Mutating a nanobody against a VapC family toxin

The target is a VapC family toxin from a type II toxin-antitoxin system of an unclassified Anabaena, possibly just one domain of it: MKSEIIIDTSPLVAFIDKSDNFHEWTVEKWKNSRPPLFTCEAVIAESGFLLQNVHGGESAILSLLEAEVIKIPFNLSEEVTVIKQLMQQYQFPCL

The starting binder is a 123-residue nanobody, with both chains numbered sequentially: QVQLVESGGGLVQAGGSLRLSCTASGRTDDIAIMAWFRQAPGKERDRVSAIYVGFDATWYHDSVKGRFTISRDNAKNTVYLQMNSLKPEDTAVYYCAAMDLHAGFDAEYMDYWGQGTQVTVSS

Predicted complex (target, then binder):
Amino acid sequence: MKSEIIIDTSPLVAFIDKSDNFHEWTVEKWKNSRPPLFTCEAVIAESGFLLQNVHGGESAILSLLEAEVIKIPFNLSEEVTVIKQLMQQYQFPCL
Amino acid sequence: QVQLVESGGGLVQAGGSLRLSCTASGRTDDIAIMAWFRQAPGKERDRVSAIYVGFDATWYHDSVKGRFTISRDNAKNTVYLQMNSLKPEDTAVYYCAAMDLHAGFDAEYMDYWGQGTQVTVSS
Repeated sequence: MKSEIIIDTSPLVAFIDKSDNFHEWTVEKWKNSRPPLFTCEAVIAESGFLLQNVHGGESAILSLLEAEVIKIPFNLSEEVTVIKQLMQQYQFPCL
Repeated sequence: QVQLVESGGGLVQAGGSLRLSCTASGRTDDIAIMAWFRQAPGKERDRVSAIYVGFDATWYHDSVKGRFTISRDNAKNTVYLQMNSLKPEDTAVYYCAAMDLHAGFDAEYMDYWGQGTQVTVSS
């Protein structure tokens, strides 16, 4: 049984952007977690916008998705708990 | 400020195996990703596999999935690529690459490159 960890825009940006004040803390927290970390399209889009001036920032988001470090749940029957949490946090636009 | 040295290439018959090594030296504390790329004659350098340093996340190109395994020895700052069930189309110069935190593992974002090691798979 896996632990479902949901990631918001701020920790995603802090992980990628070395200059973020919480970068080192965020990296340590992610290393102690077990991928995948779940998220949604709205978080990905917002993070991409915030990282557009960070060298390689948008590519880093895509690479995290490719390596399944982060994941947008698409299998509703297996991801219902995570999907419910995302819907509560983002009030429908995440899906 | 980071030097990467590959080894383990060579000539092998189809169906055979090789293990590539890449050792990082210098200021390695900030390396976030280590990756393998390959370049066949007349082609652009392609992604083969990547590993996120410090946690259990790896990536493989579909053409090598199930045949190649990337792994890392943190104590030695060394990344390995175990290549099994080799095919003639795997023939290429294999490059180790690394980057500090924060970018993806496409070639244009890699900060450091090795000189490459030739892998030749005969039919």

The site is mostly helical. It combines hydrophobic target residues (F15, V27, W30, L64, A67, V69) with polar ones (S59, S63, E66) and the lysines K18 and K31. The nanobody approaches mainly through its CDR2 and CDR3 loops. Every structure and binding verdict here comes from computation rather than experiment. Each variant is built on and compared with the reference, the best design so far.

The first variant combines G54D and F55M in CDR2 with G104H in CDR3. F55 rests against target F15, K31, P35 and V69, while both glycines make only glancing contact. Once these mutations are introduced, the nanobody becomes a much weaker predicted binder. It has no reliable bound structure. Losing the aromatic ring or crowding position 104 could be responsible.

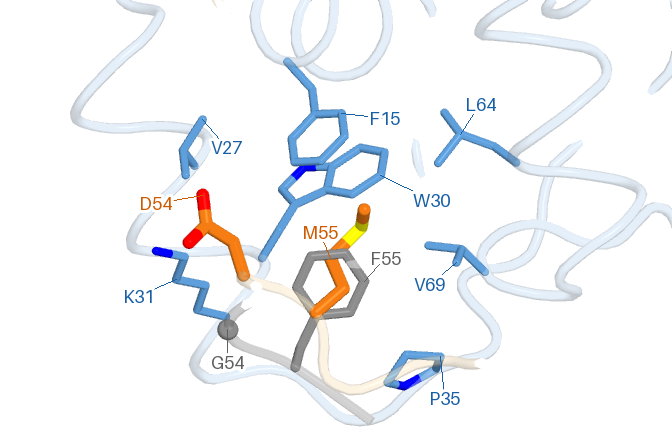
F55M and G54D overlaid on the reference pose near target F15, K31 and V69, with old side chains gray, new ones orange and target residues blue. These views use one predicted model apiece and draw its polar contacts as dashes; the text goes by what most predictions agree on, which may be fewer bonds.

H102D replaces a CDR3 histidine that hydrogen-bonds to the backbone of target F15. Here, modelled binding gets much worse. The nanobody can no longer be placed with confidence, suggesting that a short, charged side chain cannot stand in for the ring.

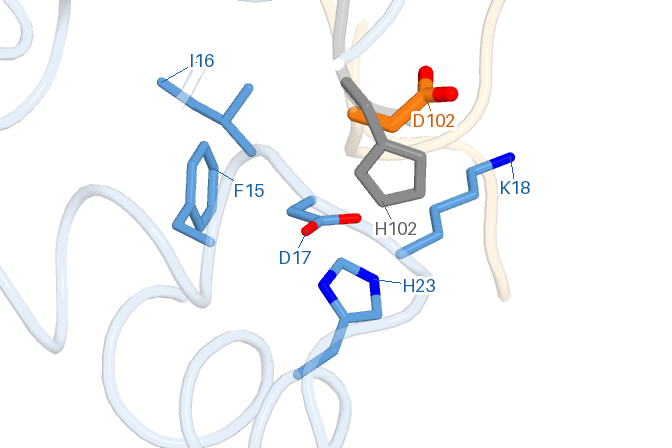
H102D beside target F15, I16, K18 and H23.

Next come Y52Q, D100Y and L101G. In CDR2, Y52 lies against target L64, A67 and V69 and hydrogen-bonds to the L64 backbone. In CDR3, L101 leans on target K18, which D100 grazes. The combination sharply impairs predicted binding. No dependable pose emerges, perhaps because glutamine covers the hydrophobic patch poorly, though any of the three could contribute.

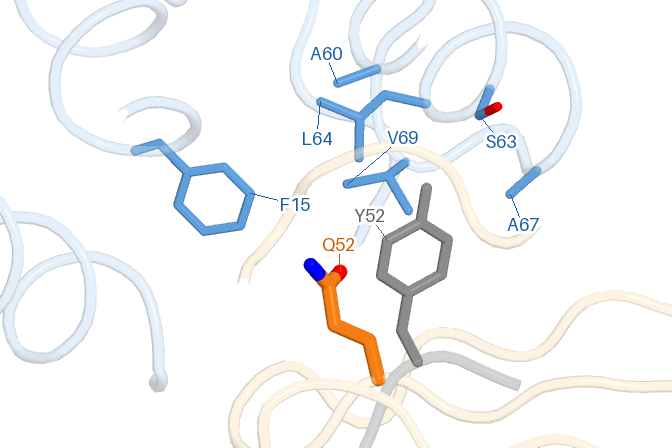
Y52Q beside target L64, A67 and V69.

L101E changes only the leucine resting on target K18. It appears beneficial to computed binding and is carried forward. The glutamate only brushes target K18 and H55, so the gain may reflect longer-range attraction to the lysine.

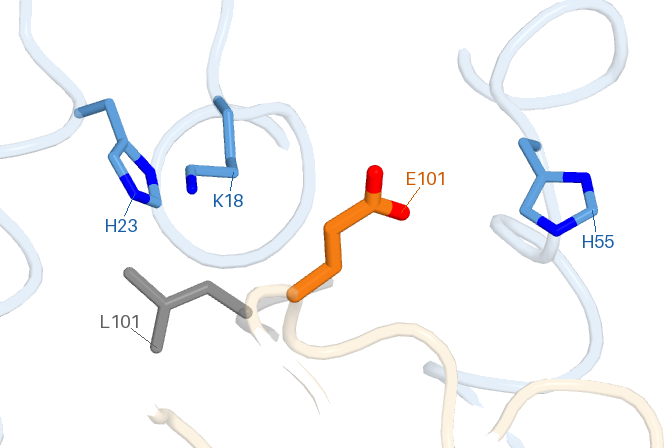
L101E beside target K18, H23 and H55.

G54E, F55G and G104A enlarge both lightly touching glycines and remove the ring that now meets target F15, W30, K31 and V69. They are predicted to weaken binding greatly. E54 reaches target K31 and A104 meets target S59 and A60, but G55 merely skims target P35, and binder A103 loses its hold on target G56 and S59. The new contacts probably cannot repay the lost packing.

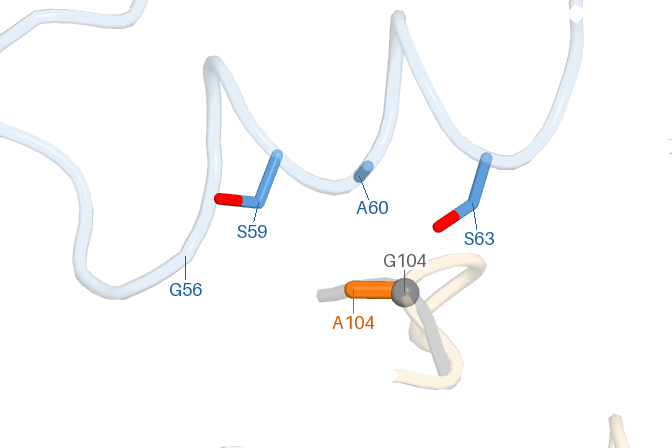
G104A beside target G56, S59, A60 and S63.

G54D, D56G and F105L follow. G54 grazes target K31, D56 has no lasting partner, and F105 in CDR3 lies against target S63 and E66. In this variant, the modelled interaction is weakened. D54 now contacts target K31, while binder F55 loses that contact. L105 keeps its packing and backbone hydrogen bond with target S63 but misses E66, so reduced coverage may be part of the cost.

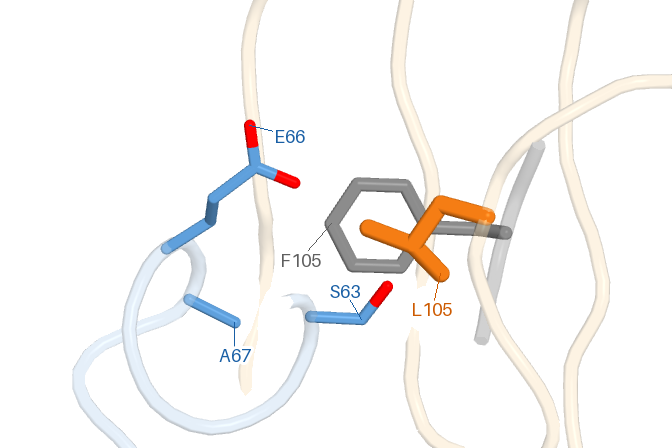
F105L beside target S63, E66 and A67.

D56G, E101L and A103S alter the unengaged aspartate, the glutamate near target K18, and an alanine that touches target G56 and bonds through its backbone to target S59. With these in place, the nanobody is expected to bind far more weakly. Its placement is uncertain. Undoing L101E plausibly hurts, but the individual effects cannot be separated.

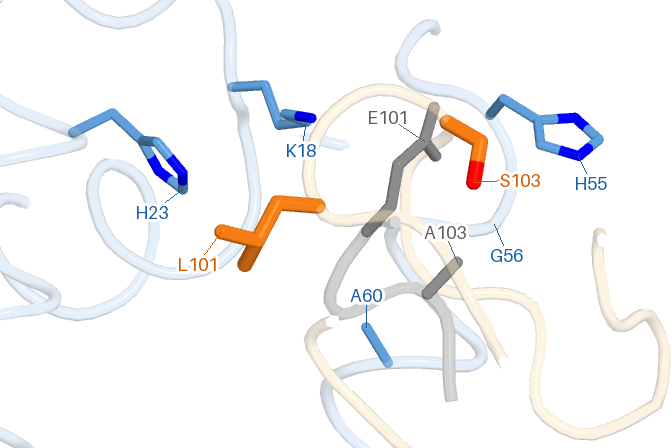
E101L and A103S overlaid on the reference pose near target K18, H55 and G56.

G54D now joins D106Y and A107E in CDR3. Beforehand, G54 grazes target K31, D106 hydrogen-bonds to target S59, and A107 has no steady contact. Predicted binding gets better, and all three enter the reference. D54 meets target V27, Y106 lies on target S59 and hydrogen-bonds to target E66, and E107 stays unengaged. Replacing a negative charge near E66 with a longer hydrogen-bond donor is one plausible benefit.

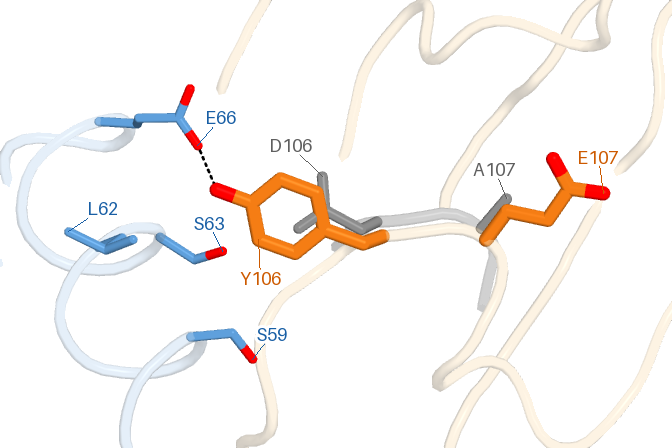
D106Y and A107E near target S59, L62, S63 and E66.

Y52N shortens the residue covering target L64, A67 and V69. It severely impairs modelled binding. No trustworthy complex results. This single mutation shows that the tyrosine matters, probably because a small amide cannot replace its broad surface.

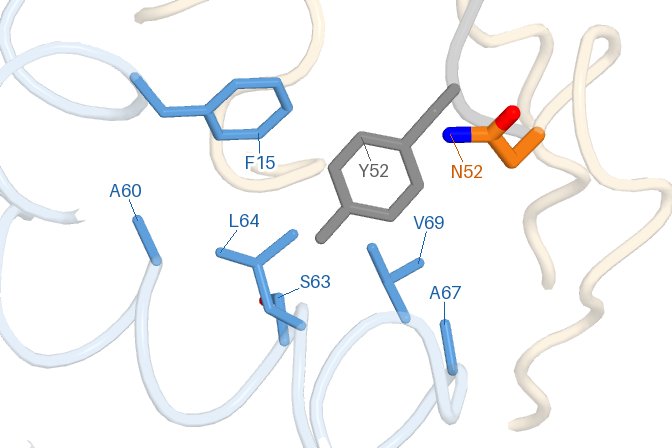
Y52N beside target L64, A67 and V69.

Y106L replaces the tyrosine spanning target S59 and E66. It appears detrimental to predicted binding. Leucine hardly reaches S59 and cannot hydrogen-bond to E66, suggesting that the tyrosine's length and hydroxyl are useful.

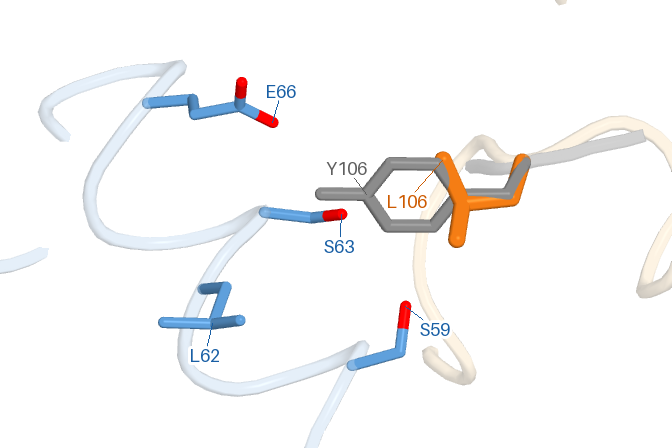
Y106L beside target S59, L62 and E66.

Y52V, F55D and A57F all fall in CDR2. Y52 covers the target patch around L64, F55 touches target F15, K31 and V69, and A57 skims V69. The trio is predicted to weaken binding drastically. There is no reliable structure to inspect, but stripping two rings from a hydrophobic surface is a likely cause.

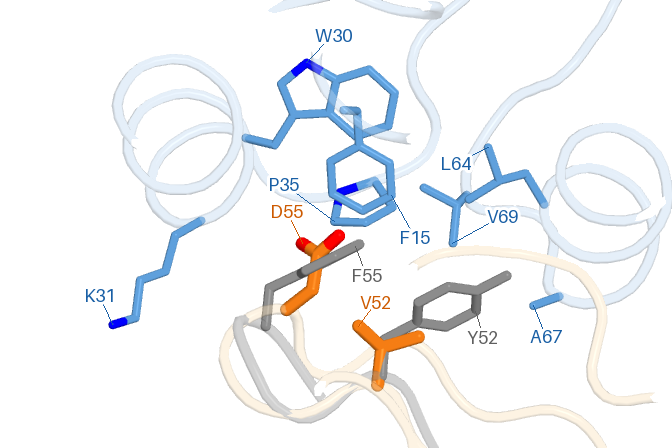
Y52V and F55D overlaid on the reference pose near target F15, K31, L64 and V69.

Y52W, D54G and Y106R change the tyrosine over target L64, the aspartate on target V27, and the tyrosine bonded to target E66. The computed interaction is greatly weakened. W52 touches target S63 and A67 but loses L64 and V69, G54 and R106 scarcely reach the target, and binder H102 loses its bond to target F15. Tryptophan may be the wrong shape, although two recently adopted residues also disappear.

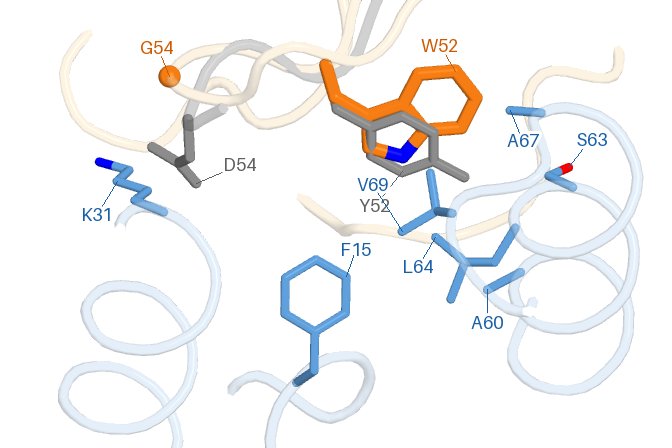
Y52W and D54G near target K31, S63, L64 and A67.

G104I puts a branched side chain on a glycine whose backbone hydrogen-bonds to target S59. Once it is introduced, the nanobody becomes a far weaker binder in the prediction. I104 contacts target G56, S59 and A60, while the hydrogen bonds of binder Y52 and H102 slip to the backbones of target S63 and I16. The bulk seems to push both loops out of position.

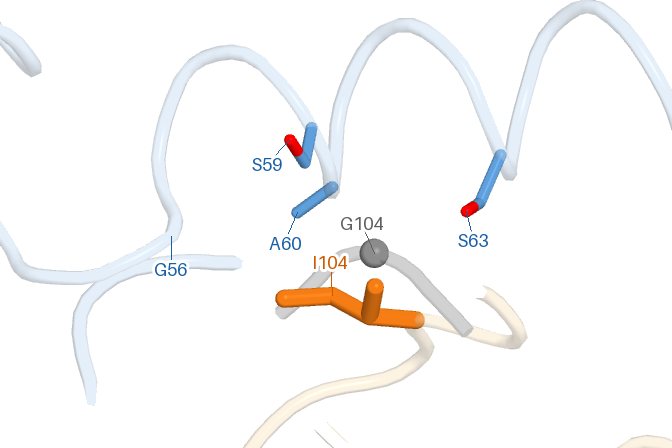
G104I beside target G56, S59, A60 and S63.

D54E, H102V and F105T come together. D54 touches target V27, H102 sits against target F15 and V27, and F105 covers target S63 and E66. Modelled binding gets much worse. E54 forms a salt bridge with target K31, V102 meets target F15 and L64, and T105 adds a hydrogen bond to target S63. These gains apparently cannot offset losing two rings.

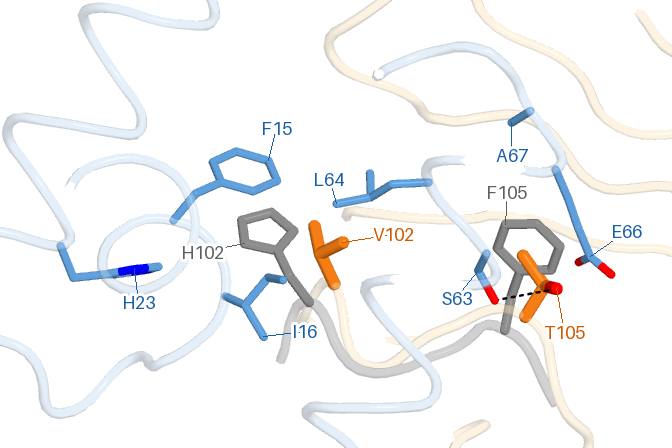
H102V and F105T near target F15, S63, L64 and E66.

I33A, A57S and M99E change one residue in each CDR. I33 and M99 have no stable target contact, and A57 brushes target V69. Together they improve predicted binding and are kept. S57 settles against target A67, and binder Y52, F55 and H102 gain packing on target S63, W30 and H23, respectively. Y52 and H102 lose their hydrogen bonds to the target backbone, so their fit may matter more than those bonds. A33 and E99 remain unengaged, and the contacts do not reveal which mutation helps.

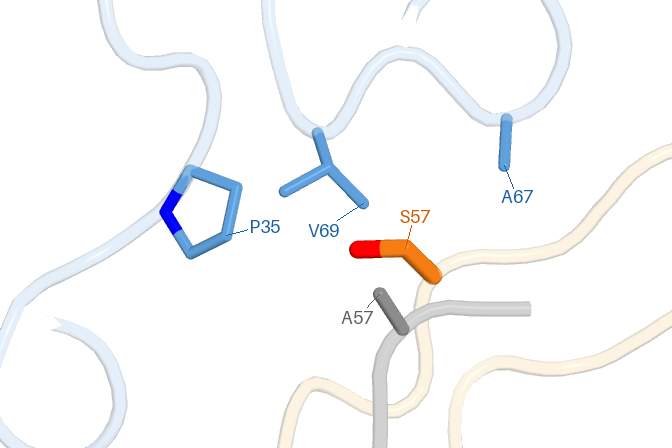
A57S beside target P35, A67 and V69.

Y109F removes the hydroxyl from a CDR3 ring lying on target H55, G56 and S59. It appears inconsequential for computed binding, and the reference stays. Phenylalanine keeps the same contacts, suggesting that the ring does the work.

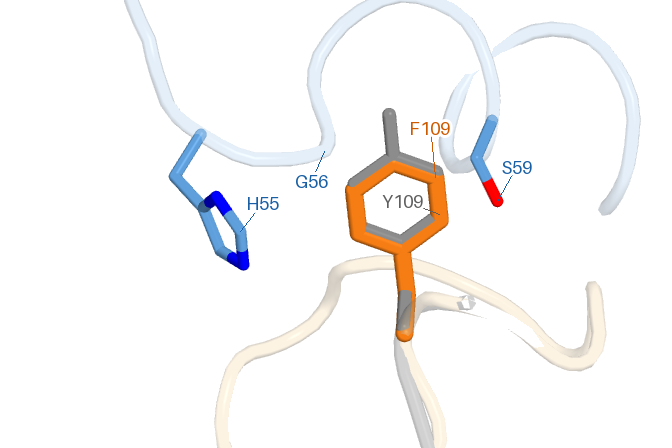
Y109F beside target H55, G56 and S59.

The best design overall carries I33A, G54D, A57S, M99E, L101E, D106Y and A107E. It has a confidently modelled interface and is predicted to bind far better than the start: QVQLVESGGGLVQAGGSLRLSCTASGRTDDIAAMAWFRQAPGKERDRVSAIYVDFDSTWYHDSVKGRFTISRDNAKNTVYLQMNSLKPEDTAVYYCAAEDEHAGFYEEYMDYWGQGTQVTVSS

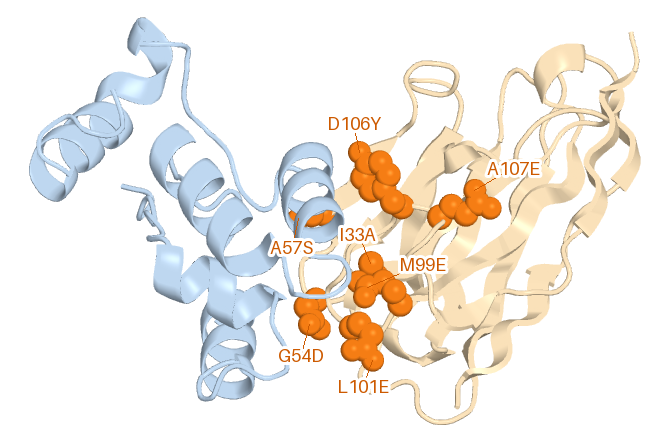
The final complex, with the target pale blue, the binder pale orange and side chains that differ from the start as orange spheres.

The predictions favor a binder that covers this target's hydrophobic surface with rings: Y52 over target L64, A67 and V69, F55 over target F15, W30, P35 and V69, and H102 against target F15, I16, H23 and V27. Along the target stretch from H55 to A67, they favor binder F105, a tyrosine at 106 that can hydrogen-bond to target E66, and either tyrosine or phenylalanine at 109. The evidence for F55 and F105 comes only from combined mutations. In the binder framework, R47 forms a salt bridge with target E66 and W59 rests on target E66 and A67, though neither is varied.

The predictions also prefer glutamate to leucine at binder position 101, near target K18, and glycine at 104, where the loop runs close to the target. They argue against adding bulk at 104 or trading the interface rings for smaller side chains, even in variants that gain a hydrogen bond or salt bridge.